# Reading the interface of a DnaJ minibinder

Target, the molecular chaperone DnaJ from an unclassified Pseudoxanthomonas (possibly a single domain): MRRLALVAMLGLGISAAAFAQDIAESPDSDIGYASPEAALEALRNKPGVTLKEQNDWVVLNDRETLTLWSITTAQHPAHPTAVKRAVLEKDGGVYLDMQVKCGASKAVCDEVVRQFQQLNDGIRKSMGQ

Starting binder, 71 residues: MSELEKLLEKLGMEFALREVLKHPKEFRKRFKELAKEAEKTGDIKALVQKFFAYIIYIIFEAMEEEFEEEE

In silico complex, binder last:
């Protein structure tokens, strides 16, 4: 069983279709918390979540739910913002879902979305998209 | 399928193998948890798909660190 799963990844079946990206681009997207601050507080206290701070972002990795979080510090121009990126299973496929909750101006929020879309696209291309 | 696409697919699998070799106990633990769930539901396809999603997430996490974007 374990070796069959790895062999399937070596086949053409792990092509770009296996890493399809779904993106919700609304500042009021459902991140599962009332605010970026609520998300940070809850995730900071969640067992198994790793946390680091870089460039005025708090980055939290939650392997239990396959979710990568990026949440602004007060020093970031887009504060308060949370970006939730999760690997989900939907309709027989595996997808990257991105939800953004951004309390800054529309222009700043749109730029955050563009930057993360570019990051996600770069990763997808490196995986054979 | 272009030859470039085939090569990039192979590179993605290479990252997966690298992560498995770093943390073999974590991958084995995850597979056992999913297998236990599959025994209850009888759904082997869900087991394979969920394990694949975990592998994709680990590759995504590892490649984001390499791109030096928002860490």
């Amino acid at each position: 069983m374990r070796r069959l799963a790895l062999v399937a990844m070596l086949g053409l079946g792990i092509s770009a279709a296996a890493f399809a990206q779904d993106i919700a681009e609304s500042p009021d997207s459902d991140i599962g918390y009332a605010s970026p601050e609520a998300a940070l507080e809850a995730l900071r206290n969640k067992p198994g979540v790793t946390l680091k701070e870089q460039n005025d972002w708090v980055v939290l990795n939650d392997r239990e739910t396959l979710t990568l979080w990026s949440i602004t510090t007060a020093q970031h121009p887009a504060h308060p913002t949370a970006v939730k990126r999760a690997v989900l299973e939907k309709d027989g496929g595996v997808y990257l879902d991105m939800q953004v909750k951004c309390g800054a101006s529309k222009a700043v929020c749109d730029e955050v979305v563009r930057q993360f879309q570019q990051l996600n696209d770069g990763i997808r291309k490196s995986m054979g998209q | 399928m272009s030859e470039l696409e085939k090569l990039l697919e192979k590179l993605g699998m290479e990252f997966a193998l690298r992560e498995v070799l770093k943390h073999p106990k974590e991958f084995r633990k995850r597979f056992k948890e999913l297998a236990k769930e599959a025994e209850k539901t009888g759904d082997i396809k869900a087991l394979v798909q969920k394990f694949f999603a975990y592998i994709i997430y680990i590759i995504f996490e590892a490649m984001e660190e390499e791109f030096e974007e928002e860490e």

The binder's fourth helix lies across target strands bearing L66, V87, V94 and L96, beside a target helix bearing L119, I123 and M127. Charged target residues R63, R85 and E89 border this hydrophobic surface.

All structures and binding verdicts here are computed predictions, untested by experiment. Each round makes replacements in the binder and compares the result with the baseline, the best design so far.

## Round 1: F31D + A53F + M63S

Q: What do F31D + A53F + M63S do?

A: Binding is less likely, by the model, and the baseline stays. Originally A53 touches target V94, M63 covers target I123, S126 and M127, and F31 is outside the interface. The variant has no reliable placement, so contacts cannot identify the cause.

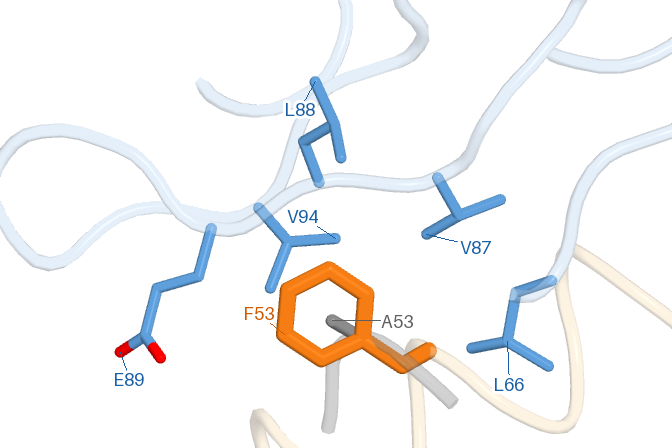
A53F near target V87 and V94, with the old side chain gray, the new orange and target residues blue. Only one of the repeated predictions is pictured each time, with dashes for its possible hydrogen bonds; the discussion ignores those that don't recur across predictions.

## Round 2: Y57L + E71Q

Q: How does Y57L + E71Q compare?

A: The predicted chance of binding is about the same, so neither is kept. Leucine loses tyrosine's hydrogen bond to the target T67 backbone but, in a shifted pose, also reaches target N61 and L68, which may compensate. Terminal Q71 only grazes target N55.

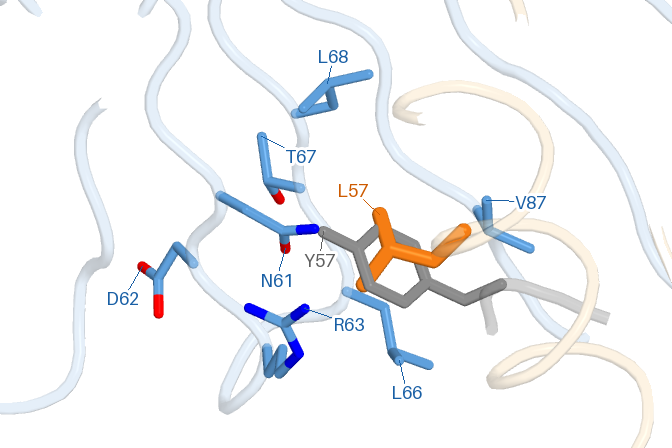
Y57L among target N61, R63, L66 and T67.

## Round 3: M13L + F67Y

Q: What follows from M13L + F67Y?

A: The model sees no real change, and the baseline stands. As the pose shifts, Y67 retains phenylalanine's packing on the target helix and adds hydrogen bonds to target S126 and the G122 backbone, without evident benefit. Position 13 contributes little contact either way.

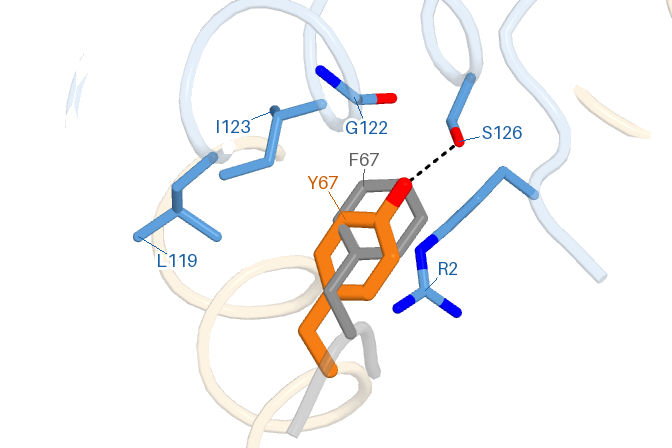
F67Y beside target L119, G122, I123 and S126.

## Round 4: A16S + Y57K + F60G

Q: How does the binder fare with A16S + Y57K + F60G?

A: It is less likely to bind, by the model, and is dropped. No dependable pose emerges. Glycine removes the packing on target L96 and I123 and may loosen the helix, while lysine brings positive charge near target R63. Position 16 starts without steady target contact.

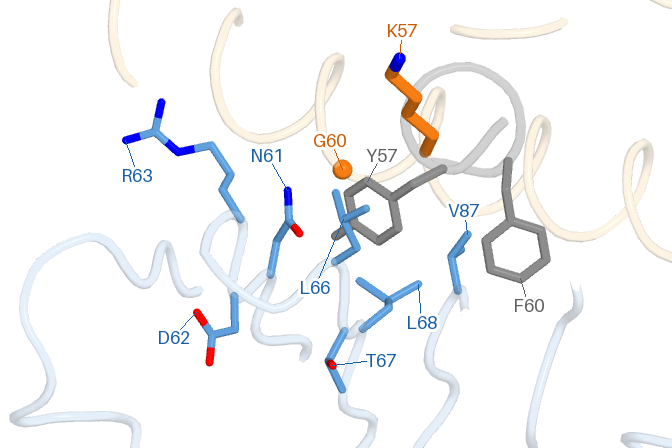
Y57K and F60G with target R63, L66, L68 and V87.

## Round 5: F60V + M63N

Q: What comes of F60V + M63N?

A: The model rates this pair more likely to bind, and it becomes the baseline. V60 keeps target L96 and I123 and adds target L68. N63 holds target I123 while trading S126 and M127 for L119. Smaller side chains may let the binder reseat: its F15 now meets target M127, and its Q49 hydrogen-bonds to target E89.

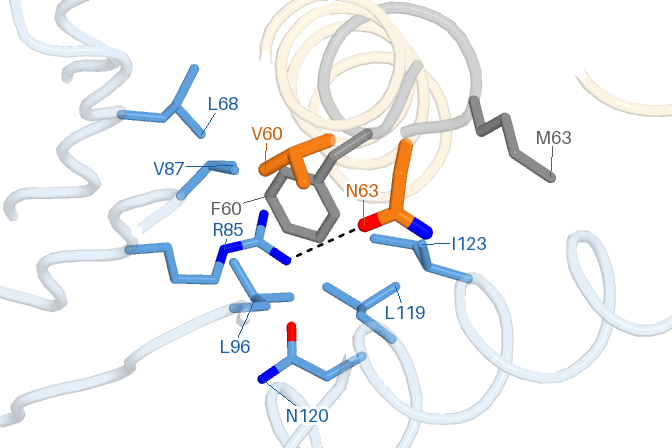
F60V and M63N near target L68, L96, L119 and I123.

## Round 6: N63F + E69D

Q: Where does N63F + E69D lead?

A: To a design less likely to bind, by the model, which is discarded. F63 leaves target L119 for G122 and S126, and the shifted binder loses V60's contact with target L68. Bulk at 63 may disturb the seating. D69 gives up only faint contacts.

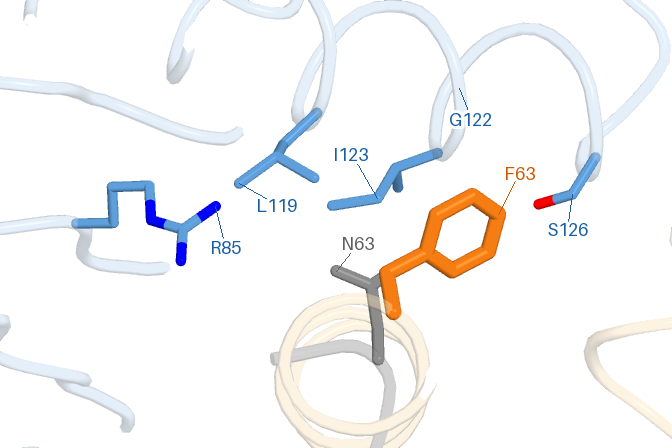
N63F beside target L119, G122, I123 and S126.

## Round 7: Y57N + E68L

Q: What is the effect of Y57N + E68L?

A: Binding becomes more likely, by the model, and both are carried forward. N57 exchanges tyrosine's broad packing for a hydrogen bond to target N61, still touching target L66. Binder L68 rests on target Q54, N55 and W57, where leucine plausibly suits the tryptophan better than glutamate does. Their separate contributions are unknown.

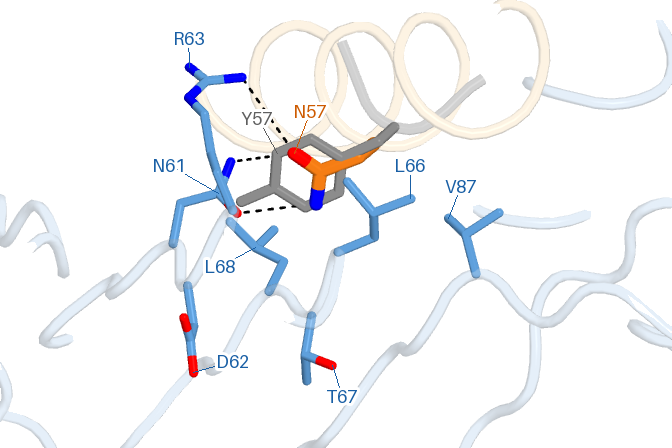
Y57N near target N61, R63 and L66.

## Round 8: I58N + E64P

Q: What happens with I58N + E64P?

A: The model finds it far less likely to bind, so the baseline holds. P64 loses glutamate's salt bridge to target R85 and hydrogen bond to target S70, and proline probably distorts the helix. N58 no longer touches target R63. The pose moves, and binder Q49 loses its hydrogen bonds.

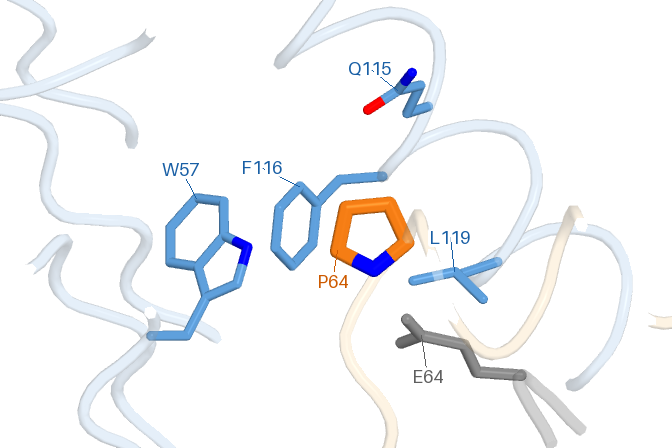
E64P near target Q115 and F116, with the old binder overlaid on the new pose.

## Round 9: N57H + V60I

Q: Does N57H + V60I alter the prediction?

A: Hardly: binding is about as likely, and neither is adopted. H57 preserves the hydrogen bond to target N61 and adds one to the target L66 backbone. I60 keeps target L96 and I123 but leaves target L68. Both retain much of the old chemistry, which may explain the tie.

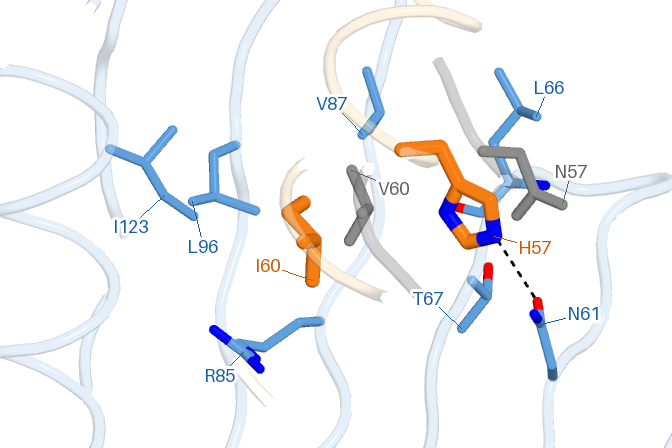
N57H and V60I with target N61, L66, L96 and I123.

## Round 10: N57L + L68E

Q: What results from N57L + L68E?

A: This variant is far less likely to bind, by the model, and is set aside. L57 packs more widely but cannot hydrogen-bond to target N61. E68 loses hold of target Q54, N55 and W57, and binder Q49 and K50 lose their polar links to target E89. Since leucine at 57 is tolerated in round 2, the loss at 68 may matter considerably.

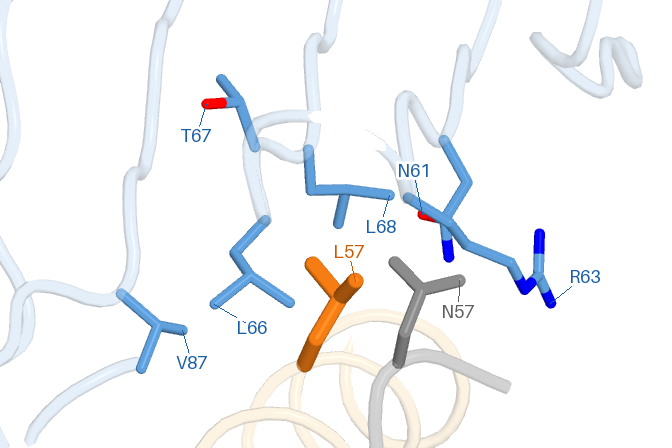
N57L among target N61, R63, L66 and V87.

## Round 11: N57D + E64I

Q: How does N57D + E64I perform?

A: Predicted binding is far less likely, and the baseline remains. The model cannot place the variant with confidence. D57 loses the amide's ability to donate hydrogen bonds, and isoleucine cannot reproduce E64's bonds to target S70 and R85. Either could be responsible.

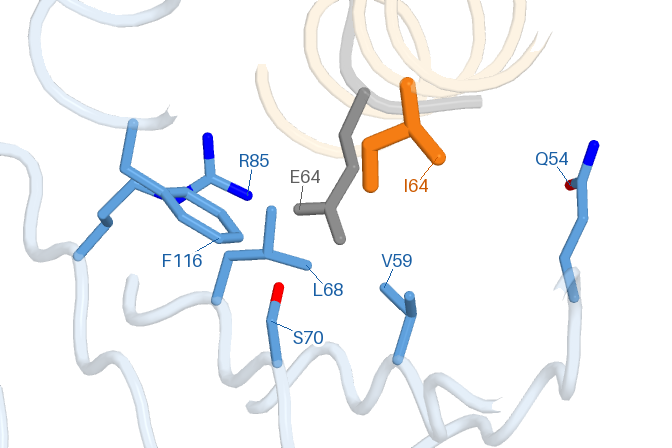
E64I near target V59, S70, R85 and F116.

## Round 12: F52R

Q: What does F52R do alone?

A: It makes the binder more likely to bind, by the model, and joins the baseline. Arginine still packs on target V94, but replaces phenylalanine's packing on target M127 with a hydrogen bond to that residue's backbone. A long stem with a polar tip seems to suit this edge.

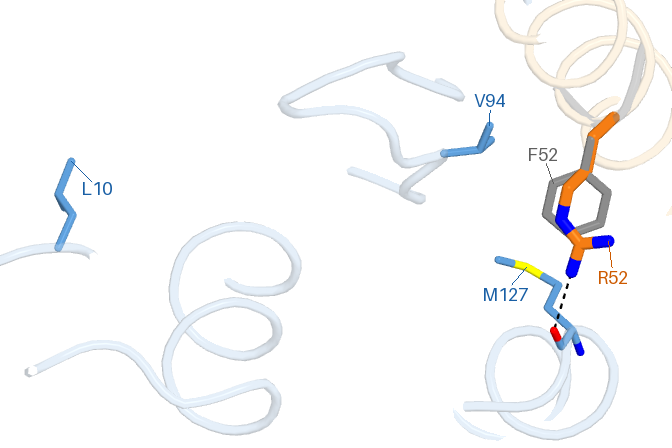
F52R beside target V94 and M127.

## Round 13: F15E + R52F

Q: What about F15E + R52F?

A: By the model, the pair is less likely to bind, so R52 stays, as does F15. F52 forfeits the backbone hydrogen bond, consistent with round 12. E15, on the second helix, hydrogen-bonds to target S126 but loses phenylalanine's packing on target M127.

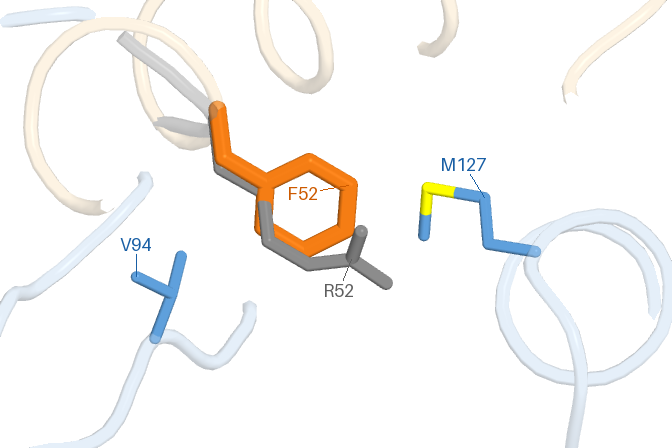
R52F beside target V94 and M127.

## Round 14: V60F + L68I

Q: How is V60F + L68I rated?

A: Far less likely to bind, by the model; the baseline is retained. I68 keeps essentially the same target partners, whereas F60 leaves target L68 and reaches target V87 and N120. This suggests the ring fits poorly here, though isoleucine's lower helix preference could contribute.

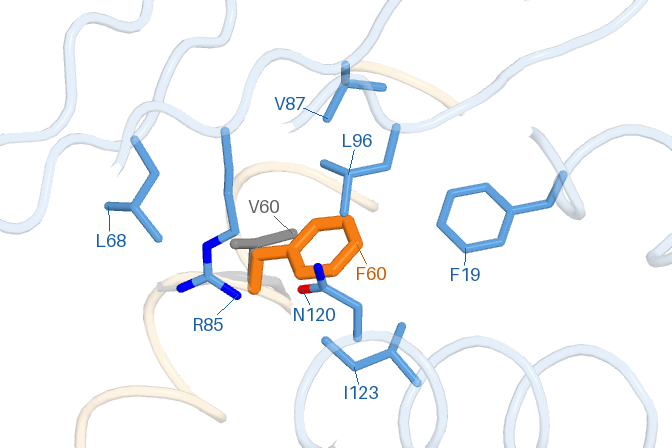
V60F among target V87, L96, N120 and I123, with the old binder overlaid on the new pose.

## Round 15: A53L + V60M

Q: What changes with A53L + V60M?

A: The model puts it about level with the baseline, which stays. L53 extends beyond target V94 to L66, V87 and L88. Flexible M60 keeps target I123 but swaps L68 and L96 for R85 and V87. The wider hydrophobic reach brings no evident gain.

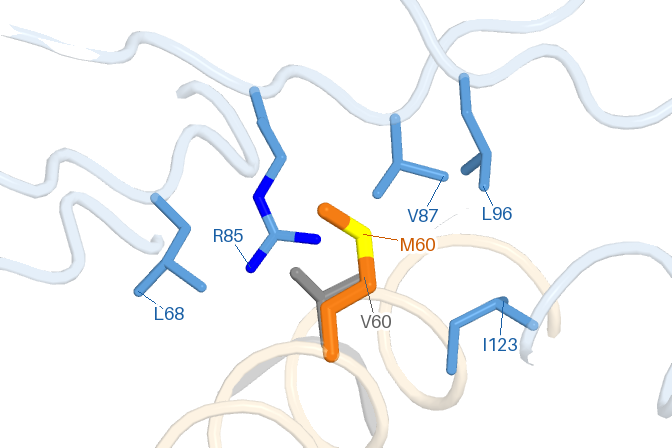
V60M near target R85, V87, L96 and I123.

## Round 16: N57Y + N63E + L68F

Q: What is the verdict on N57Y + N63E + L68F?

A: The trio is much less likely to bind, by the model, and is not kept. Y57 trades its bond to target N61 for hydrogen bonds to the target D62 and T67 backbone. F68 adds target V59 and F116, and E63 places a charge against hydrophobic target I123. The pose shifts, but contacts alone do not explain so large a drop.

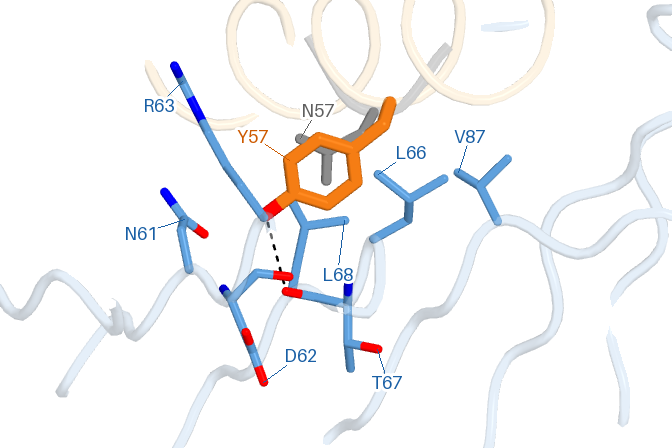
N57Y near target N61, D62 and T67, with the old binder overlaid on the new pose.

## Round 17: F27V + I58V + E64F

Q: How do F27V + I58V + E64F turn out?

A: The model judges the result more likely to bind, making it the baseline. F64 surrenders the bonds to target R85 and S70 but packs against target W57, V59, S70, F116 and L119. Position 27 stays off the interface, and V58 only brushes target R63. Aromatic packing is the likeliest explanation, though it is not tested alone.

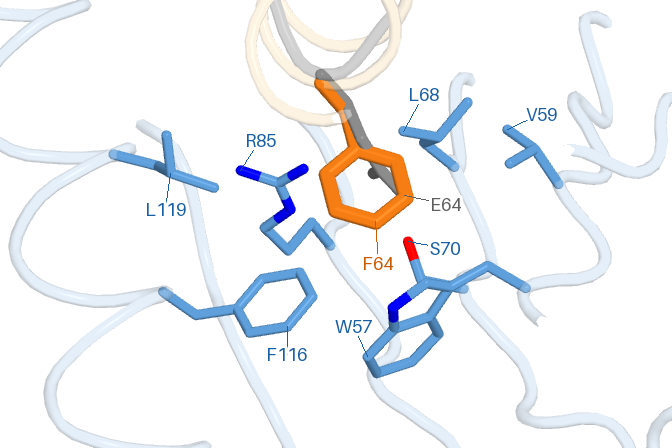
E64F among target W57, V59, F116 and L119.

## Round 18: H23N + F67Y

Q: Does H23N + F67Y make a difference?

A: Binding is neither clearly more nor less likely, by the model, and the baseline is unchanged. Y67 touches target L119 as phenylalanine does, its hydroxyl finding no partner. Loop position 23 remains without steady target contact.

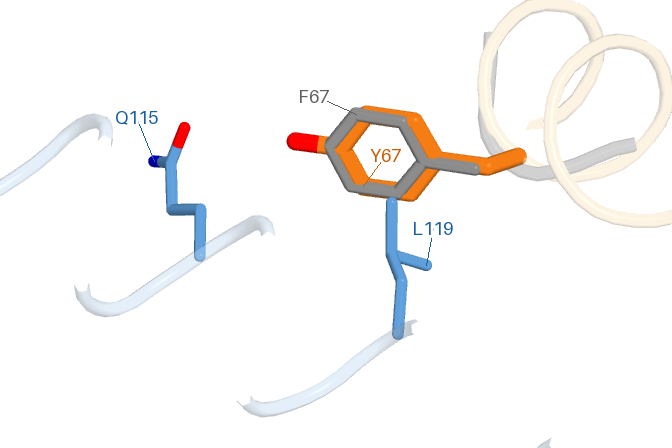
F67Y near target Q115 and L119.

## The final design

The best design comes from round 17: MSELEKLLEKLGMEFALREVLKHPKEVRKRFKELAKEAEKTGDIKALVQKFRAYIINVIVEANFEEFLEEE

It carries F27V + F52R + Y57N + I58V + F60V + M63N + E64F + E68L. By the model, it is far more likely to bind than the start, with a confidently predicted interface.

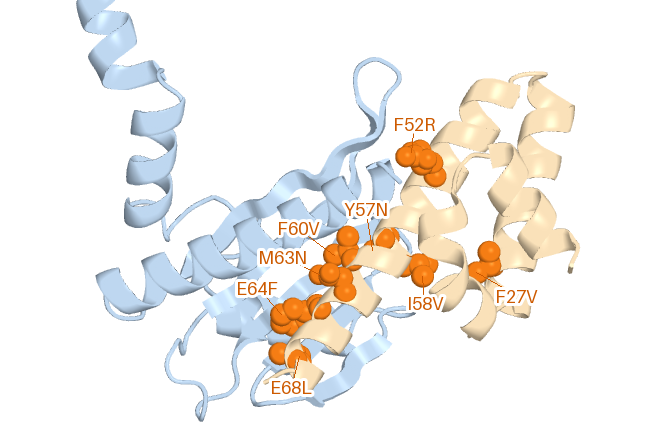
The final complex, target pale blue and binder pale orange, with side chains changed from the start as orange spheres.

## What this target wants

The predictions favor a fourth helix with well-fitted hydrophobic side chains. Binder I56 covers target V87, V94 and M127, and an aliphatic residue at 60 meets target I123. Phenylalanine at 64 and leucine at 68 lie against target W57, while small, neutral N63 suits the target helix.

Polar partners line the edges. Asparagine or histidine at binder 57 bonds to target N61, binder E26 and E61 pair with target R63, binder Q49 and K50 with target E89, and binder E65 with target K52. Arginine is favored at binder 52, although its contacts are not evident in the final model.

The predictions argue against glycine or phenylalanine at binder 60, bulk at 63, proline or isoleucine at 64, charge at 57 and glutamate at 68. These cautions come from combined replacements, so each is tentative. Extra contacts alone do not reliably improve predicted binding.